# Fitting a minibinder to a STAS/SEC14 domain

A leucine on a loop is the landmark of this site on a STAS/SEC14 domain-containing protein from Alteromonas. Helical stretches flank it, one offering a proline and the other a methionine.

Target sequence: MLFARLKGTWNKEAAVSFAQRFKAQAAPLVERPWGHVVYLDDWDLCSPDMFPVIESLVEWCIDNNLKRAAQIYTPSAMKRQFLDRMVVEEMGDFTRACFDCEEAALAWLESELENLDHK

The starting minibinder, 71 residues long: PTPEEREEPEEVDRMFIELFPKYEELWAYVEQGKLPVSDFNIFLALLNKKSVAAYEEAFRLYEILKAKALQ

Folding the sequences together gives this model.
């Protein structure tokens, strides 16, 4: 399981740097179904030139066996529109869900990834 | 929490729904070279304040920046 905390107002270069580091950290996981937890409450709206960078990262992750993404943030129109712009709700076996606390996110991931192992 | 504390987040959400297409429009002007990125960043900073007062300023600033981009 891979954890990430996103903070502040990013530019395109910050998104490229993040994507490169995330792929490197995910590399040991890609041979089997995996999930990740991301903390987003402190991640601000940025300029739209970052969106394709994150879209490409998400596509790479899904193509490399990411099955579940737990997104931790307080729901708001900003976060929903911002994340919906960059991340598909589901594709094949992949899906994401929003949580306002870590305990719920981890319980969901554990249950969901365990169920995928029984397929 | 007071009624105002509960209602302001809902009002900010309603205002943001209207501001999001304007944010995308202003960025298109930046890509076309019609608006400096520094002007866009002032608008973006208002959106990130997440308050009714800042969003009222964002609506006014949008009209100024649109006019600047189209002159």
């Amino acid at each position: 399981m891979l954890f990430a905390r996103l903070k502040g107002t990013w530019n395109k270069e910050a998104a490229v740097s993040f994507a490169q580091r995330f792929k490197a950290q995910a590399a040991p996981l890609v041979e089997r179904p995996w999930g990740h937890v991301v903390y987003l409450d402190d991640w601000d709206l940025c300029s739209p030139d970052m969106f394709p960078v994150i879209e490409s990262l998400v596509e790479w992750c899904i193509d490399n066996n990411l099955k579940r993404a737990a997104q931790i943030y307080t729901p708001s129109a900003m976060k929903r529109q911002f994340l919906d712009r960059m991340v598909v709700e589901e594709m094949g076996d992949f899906t994401r869900a929003c949580f306002d606390c870590e305990e719920a996110a981890l319980a969901w991931l554990e249950s969901e990834l365990e169920n995928l192992d029984h397929k | 929490p007071t009624p105002e504390e509960r209602e302001e987040p809902e009002e900010v959400d309603r205002m943001f729904i209207e501001l999001f297409p304007k944010y995308e429009e202003l960025w298109a002007y930046v890509e076309q070279g019609k608006l400096p990125v520094s002007d866009f960043n002032i608008f973006l900073a208002l959106l990130n304040k997440k308050s009714v007062a800042a969003y009222e300023e964002a609506f006014r600033l949008y009209e100024i920046l649109k006019a600047k981009a189209l002159q």

That leucine is target L45. The binder's first two helices gather around it, reaching target S47 and P48 on one side and A77, M78 and Q81 on the other. Each round edits the current lead, the best design so far. Structures are computed, and each edit's effect is inferred from the predicted interface rather than measured.

## F16->W + F40->Q

Binder F16, in helix 1, rests against target L45, A77, M78 and Q81, while F40, in helix 2, covers target S47 and P48. This variant's predicted affinity sinks far below the current lead's. No reliable bound arrangement emerges, so there are no contacts to interpret, and neither edit can be blamed alone.

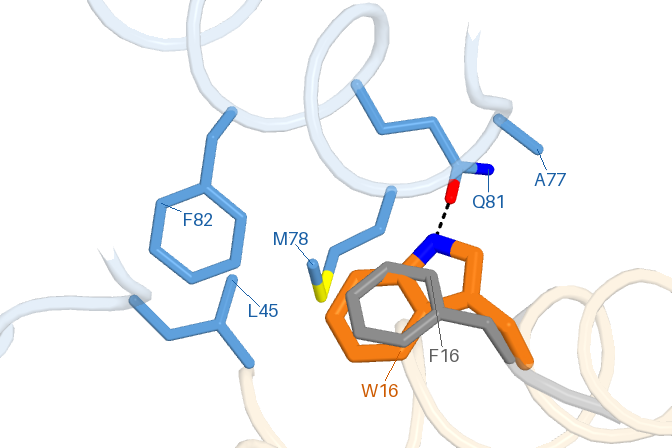
Binder F16->W, with the old side chain gray, the new one orange, and target L45, A77, M78, Q81 and F82 blue. Throughout, dashed lines are the polar contacts of just the one model drawn; the text goes by what most predictions agree on, which may be fewer bonds.

## F40->Y

Here the binder ring over target S47 and P48 gains a hydroxyl. With F40->Y in place, the target is predicted to be engaged about as well as by the current lead. Tyrosine keeps both contacts, suggesting that the shared ring does the work. The lead retains F40.

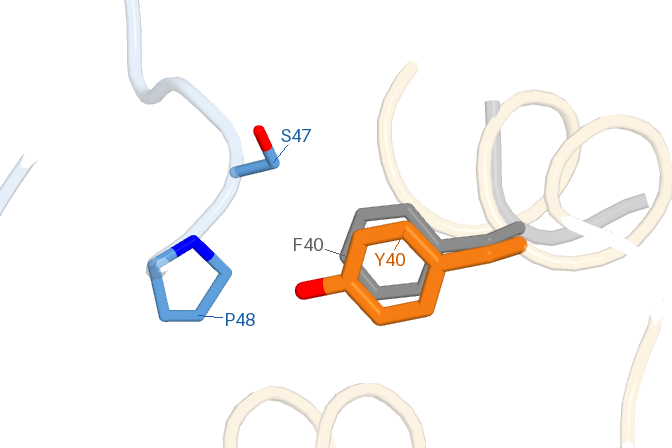
Binder F40->Y beside target S47 and P48.

## F16->L

Leucine replaces the binder ring that spans target L45, A77, M78 and Q81. We'd expect binding to be weaker than the current lead's. L16 reaches A77 and M78 but loses L45 and Q81, so it probably fills this space less completely.

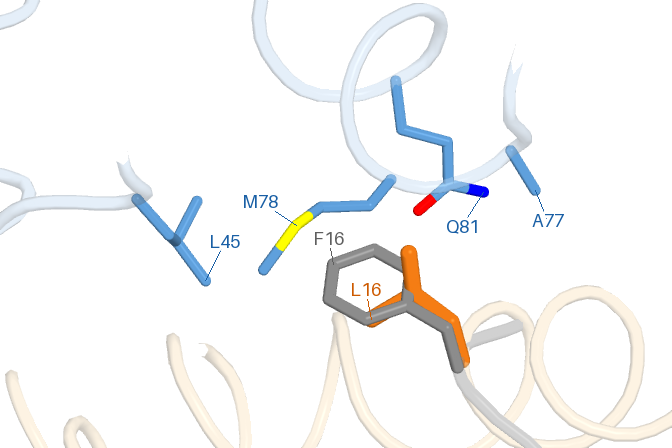
Binder F16->L among target L45, A77, M78 and Q81.

## L47->Y

Binder L47, in helix 2, leans on target L45. The edit is worth a look because it sharply impairs predicted binding. Y47 still meets L45, and binder K50 gains a salt bridge to target D44. However, binder D13 loses target S76 and its hydrogen bond to the A77 backbone, and binder F16 leaves A77. The larger ring may shift how the whole binder sits.

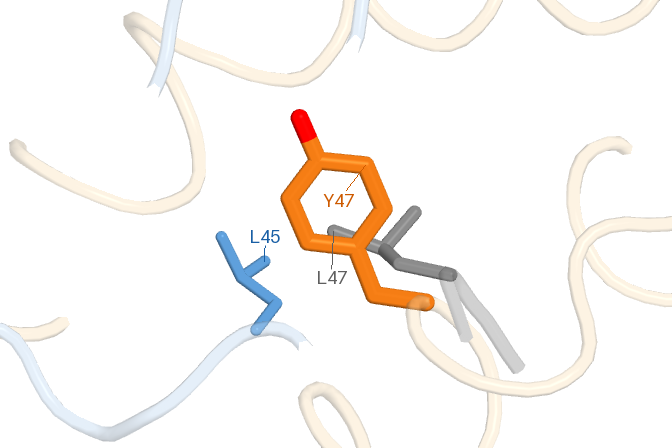
Binder L47->Y next to target L45.

## D13->A

Binder D13, in helix 1, touches target S76 and A77, hydrogen-bonds to the A77 backbone and forms a salt bridge with R80. The computed effect on binding is neutral. Alanine only grazes A77, but binder E8 takes over the S76 contact and the backbone bond, which may compensate. D13 stays.

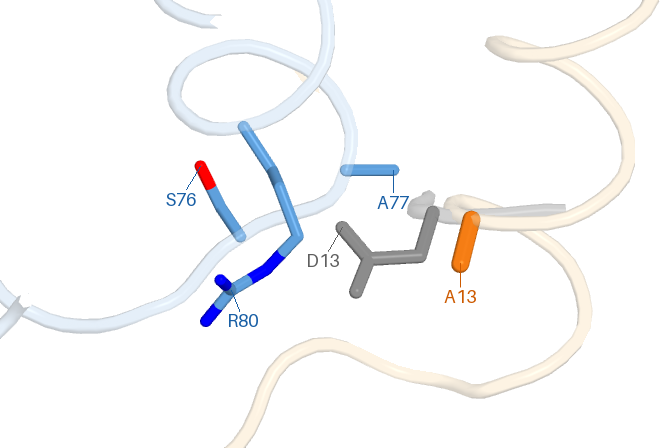
Binder D13->A near target S76, A77 and R80.

## L44->F + Y55->L

Binder L44, in helix 2, sits on target L45 and C46, and Y55, in helix 3, brushes target M78. The variant's modelled affinity falls below the current lead's. F44 adds target T9, while L55 has no lasting contact. Binder Y23 and W27 lose target L45 and S47, respectively. Extra bulk may unsettle the packing along this loop, though the two edits cannot be separated.

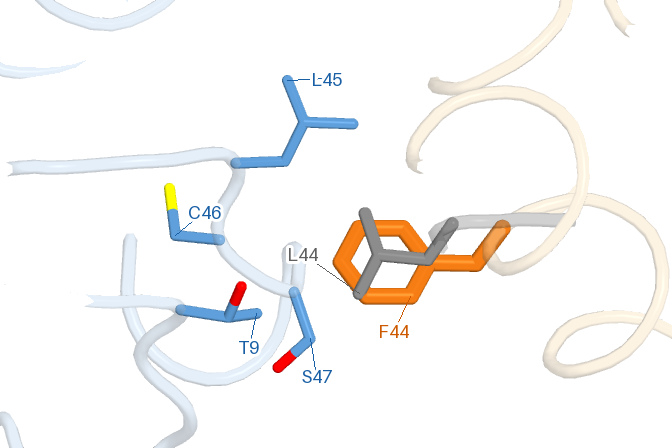
Binder L44->F with target T9, L45, C46 and S47.

## P9->K + K50->E

Binder P9, in helix 1, has no steady partner. Binder K50, in a loop, touches target M78 and lies near the similarly charged K79. With both edits in place, the target is predicted to be engaged better than by the current lead. K9 hydrogen-bonds to the backbone of target P75, and E50 keeps M78 without the repulsion. Either could explain the gain, and both are carried forward.

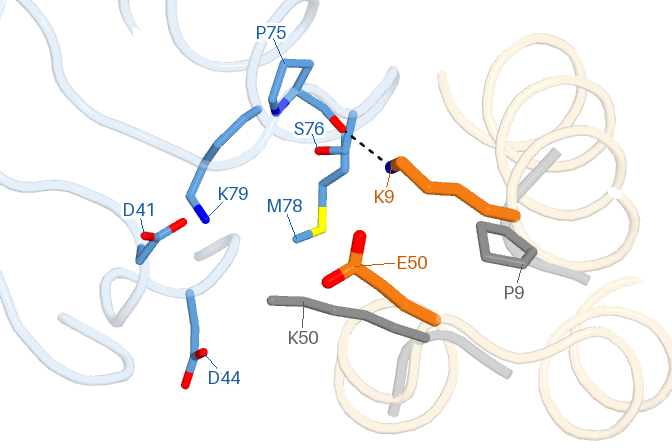
Binder P9->K + K50->E with target D41, D44, P75, S76, M78 and K79.

## F20->I + Y23->R

In binder helix 1, F20 contacts target Q81, while Y23 lies against target L45, P48 and F51 and hydrogen-bonds to the C46 backbone. We'd expect this variant to bind far more weakly than the current lead. I20 keeps Q81, but R23 abandons the tyrosine's partners, bonding to Q81 close to positively charged target R85. Lost aromatic packing and new repulsion are plausible causes, although I20 may contribute.

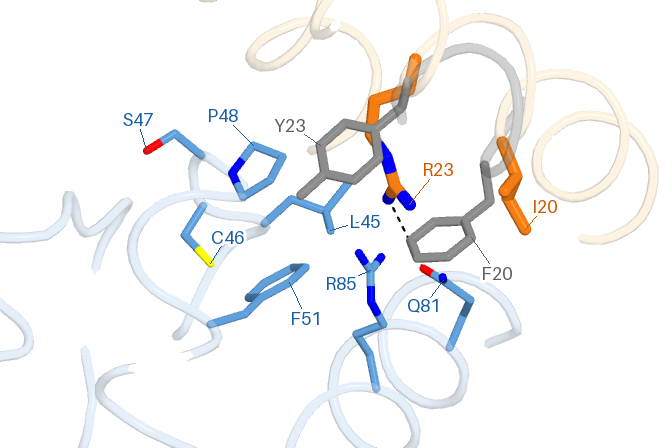
Binder F20->I + Y23->R with target L45, C46, P48, F51, Q81 and R85.

## E4->A

Binder E4, early in helix 1, makes no persistent target contact. Trimming it leaves predicted binding about where it was. A4 finds no partner either, as fits a position outside the interface, and the edit is not kept.

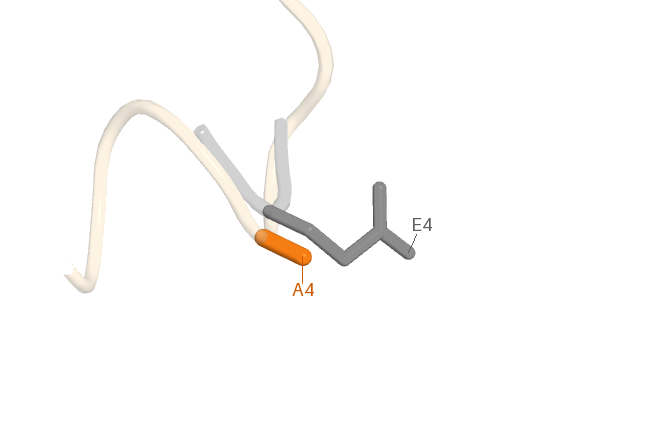
Binder E4->A, with no target residue near enough to draw.

## F16->M + L44->W

Binder F16 meets target L45, A77, M78 and Q81, and binder L44 meets target L45 and C46. The computed effect is strongly unfavorable for binding. M16 loses L45, and W44 trades C46 for target T9. Binder K9 and D13 also lose their hydrogen bonds to the target backbone. Together, a flexible chain and a bulky indole seem to disturb the fit around L45.

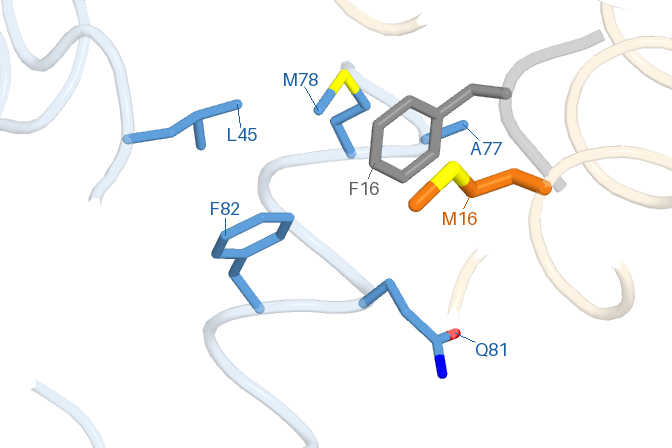
Binder F16->M among target L45, A77, M78, Q81 and F82.

## Y23->F

This removes the hydroxyl from binder Y23, which bonds to the target C46 backbone and touches L45, P48 and F51. Predicted affinity stays roughly level with the current lead's. F23 holds L45 and P48 but gives up F51 and the hydrogen bond, so the ring apparently matters more than the hydroxyl. The lead keeps tyrosine.

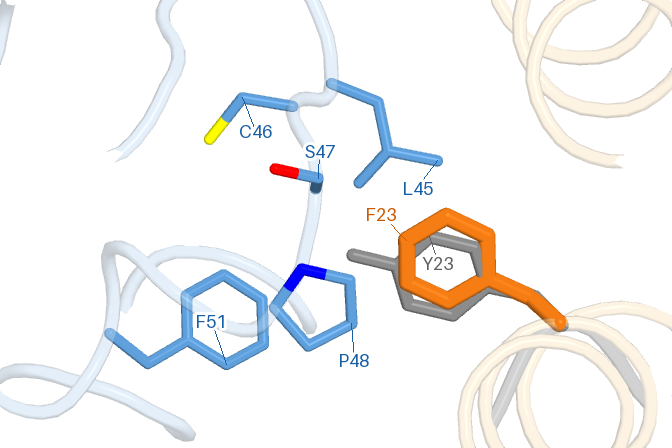
Binder Y23->F beside target L45, C46, S47, P48 and F51.

## A28->S

Binder A28, in helix 1, has no regular contact with the target. With serine in place, the modelled target is engaged about as well as by the current lead. S28 makes no steady contact either, so its hydroxyl presumably has nothing to add. Alanine remains.

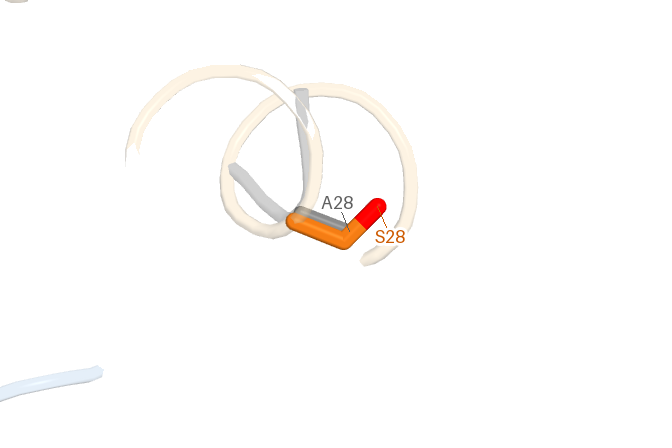
Binder A28->S, with no target residue within drawing range.

## N48->H

Binder N48, in helix 2, lies against target D44 and L45 and hydrogen-bonds to the L45 backbone. For this variant, we'd expect stronger binding than the current lead's. H48 keeps both neighbours and bonds to D44 instead. An imidazole can donate to a carboxylate while offering a flat face to leucine, which may suit this loop.

The surroundings adjust too. Binder F16 leaves target L45 and gains F82, binder F20 gains target F51 and F82, and binder D13 loses target S76 and the A77 backbone bond. H48 joins the lead.

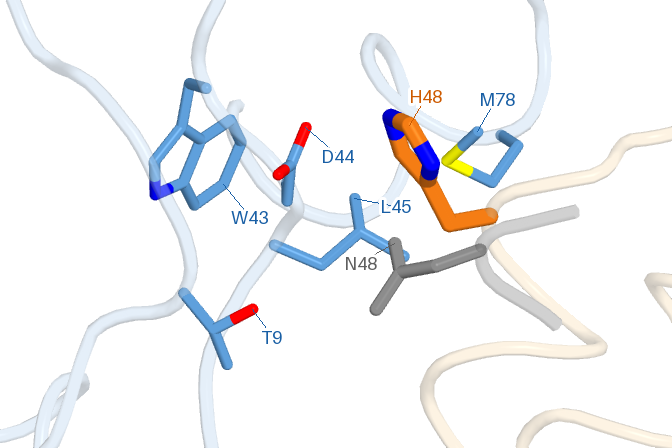
Binder N48->H with target T9, W43, D44, L45 and M78.

## F16->V + W27->I

Binder F16 now rests on target M78, Q81 and F82, while W27, further along helix 1, covers target S47, P48 and D49. The pair deserves attention because it severely impairs predicted binding. V16 reaches only A77 and M78, and I27 only P48. Shrinking both side chains probably leaves too little surface in contact, though each one's share is unknown.

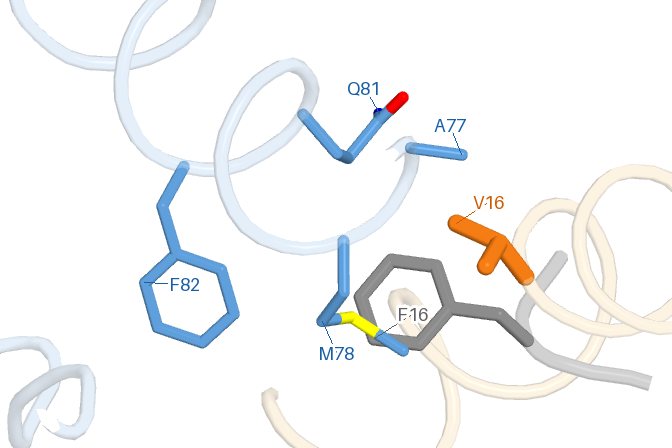
Binder F16->V near target A77, M78, Q81 and F82.

## F40->V

Valine replaces the binder ring lying over target S47 and P48. The modelled effect on binding is very unfavorable. V40 makes no sustained contact, and binder Y23 and L44 lose target F51 and C46, respectively. Since tyrosine is tolerated here, the likely requirement is an aromatic ring's reach and flat face, a common partner for proline.

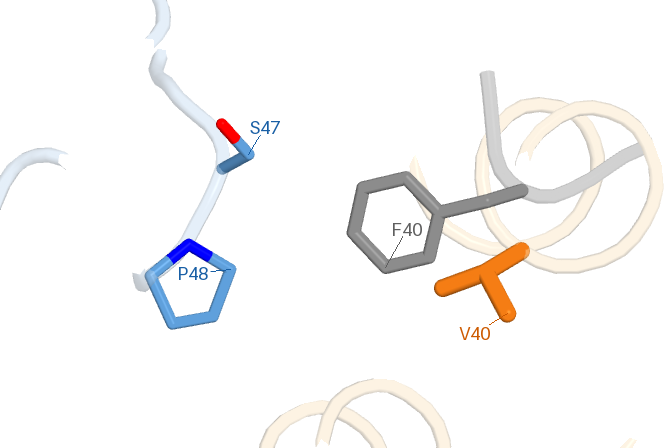
Binder F40->V beside target S47 and P48.

## F16->Y

A hydroxyl is added to binder F16, which contacts target M78, Q81 and F82. The variant's predicted affinity drops far below the current lead's. Y16 keeps M78 and Q81 and even hydrogen-bonds to Q81, but loses F82. Placing a hydroxyl in this largely nonpolar spot may cost more than the new bond returns.

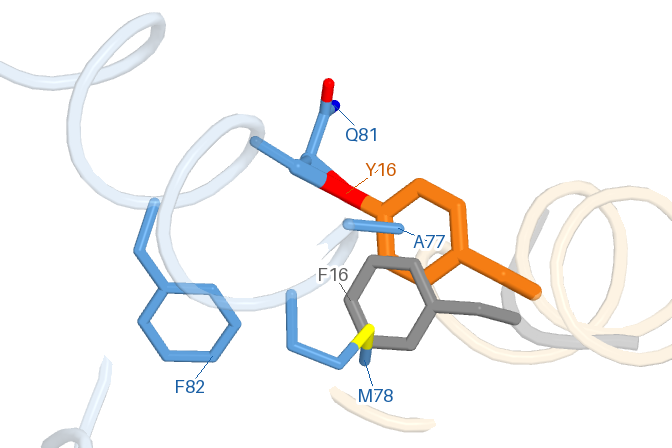
Binder F16->Y among target A77, M78, Q81 and F82.

## F16->I

The same binder ring, against target M78, Q81 and F82, becomes a branched aliphatic chain. With F16->I in place, the target is predicted to be engaged better than by the current lead. I16 touches A77, M78 and Q81, while binder F20, L47 and E50 gain target R85, M78 and S76, respectively.

Isoleucine's shape may let its neighbours settle closer while retaining Q81, which leucine and valine miss. Those comparisons are imperfect, since leucine appears in an earlier lead and valine alongside another edit. I16 is carried forward.

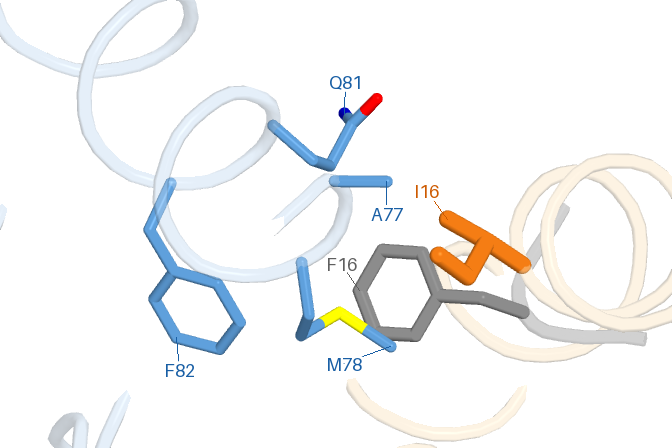
Binder F16->I among target A77, M78, Q81 and F82.

## E50->P

Binder loop residue E50 now touches target S76 and hydrogen-bonds both to it and to the backbone of A77 and M78. We'd expect the proline variant to bind more weakly than the current lead. P50 has no stable target contact. Glutamate probably caps exposed backbone amides at the start of the target helix, which proline cannot do.

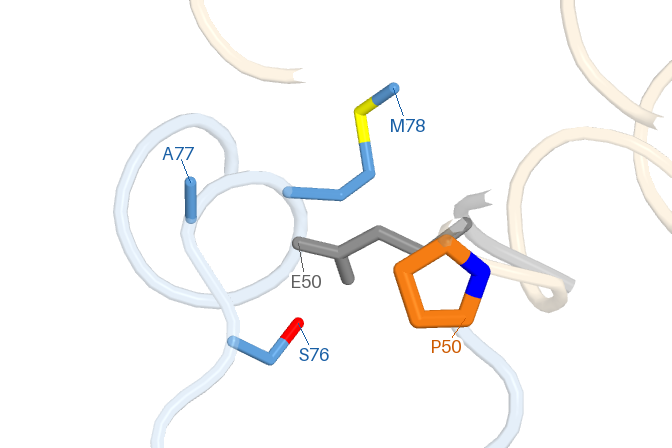
Binder E50->P near target S76, A77 and M78.

## L47->T + E50->R

Binder L47 now leans on target M78, next to binder E50's bonds with target S76, A77 and M78. This combination is notable for greatly impairing predicted binding. The complex has no dependable pose, so contacts cannot explain the result. Reduced hydrophobic surface and a positive charge returning near target K79 are both possible causes.

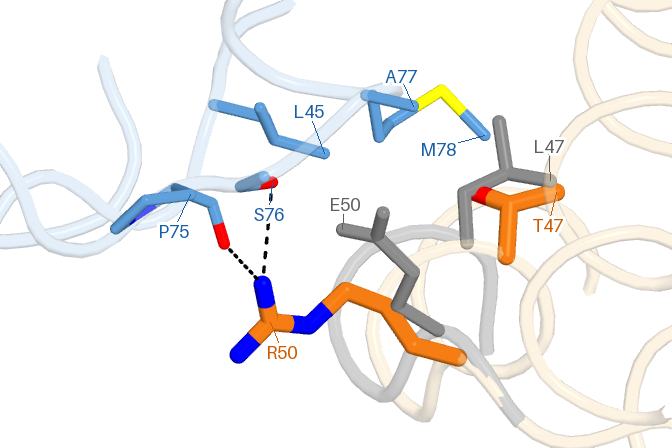
Binder L47->T + E50->R with target L45, P75, S76, A77 and M78.

## P9->K + F16->I + N48->H + K50->E

The best design overall carries these four edits. Its interface is confidently modelled, and it is predicted to bind far better than the starting design.

Final sequence: PTPEEREEKEEVDRMIIELFPKYEELWAYVEQGKLPVSDFNIFLALLHKESVAAYEEAFRLYEILKAKALQ

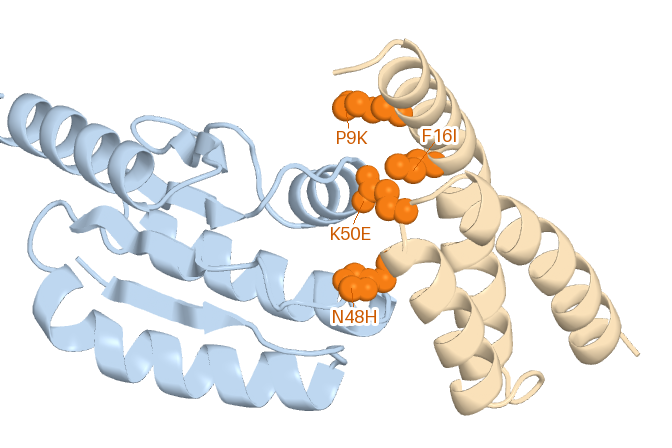
The final complex, with the target pale blue, the binder pale orange and side chains that differ from the start as orange spheres.

The predictions favor aromatic cover around target P48, supplied by binder Y23, W27 and F40, with binder F20 extending over target F51, Q81, F82 and R85. Phenylalanine and tyrosine both serve at binder positions 23 and 40. The case for a ring is clearest at 40, because the losses at 20, 23 and 27 come from paired edits.

Around target L45 and M78, they favor medium-sized hydrophobic side chains: isoleucine at binder position 16 and leucines at 44 and 47. Shape appears to count at 16, where leucine and tyrosine each fare worse than phenylalanine. The preferred polar partners are histidine at binder position 48, facing target D44, and glutamate at 50, facing target S76 and the adjoining backbone. Binder K9 arrives with that glutamate, so its own value is unresolved.

The designs predicted to bind best avoid shrinking the rings around target P48, crowding target L45 with large aromatics at binder positions 44 or 47, and bringing positive charge near target K79 or R85.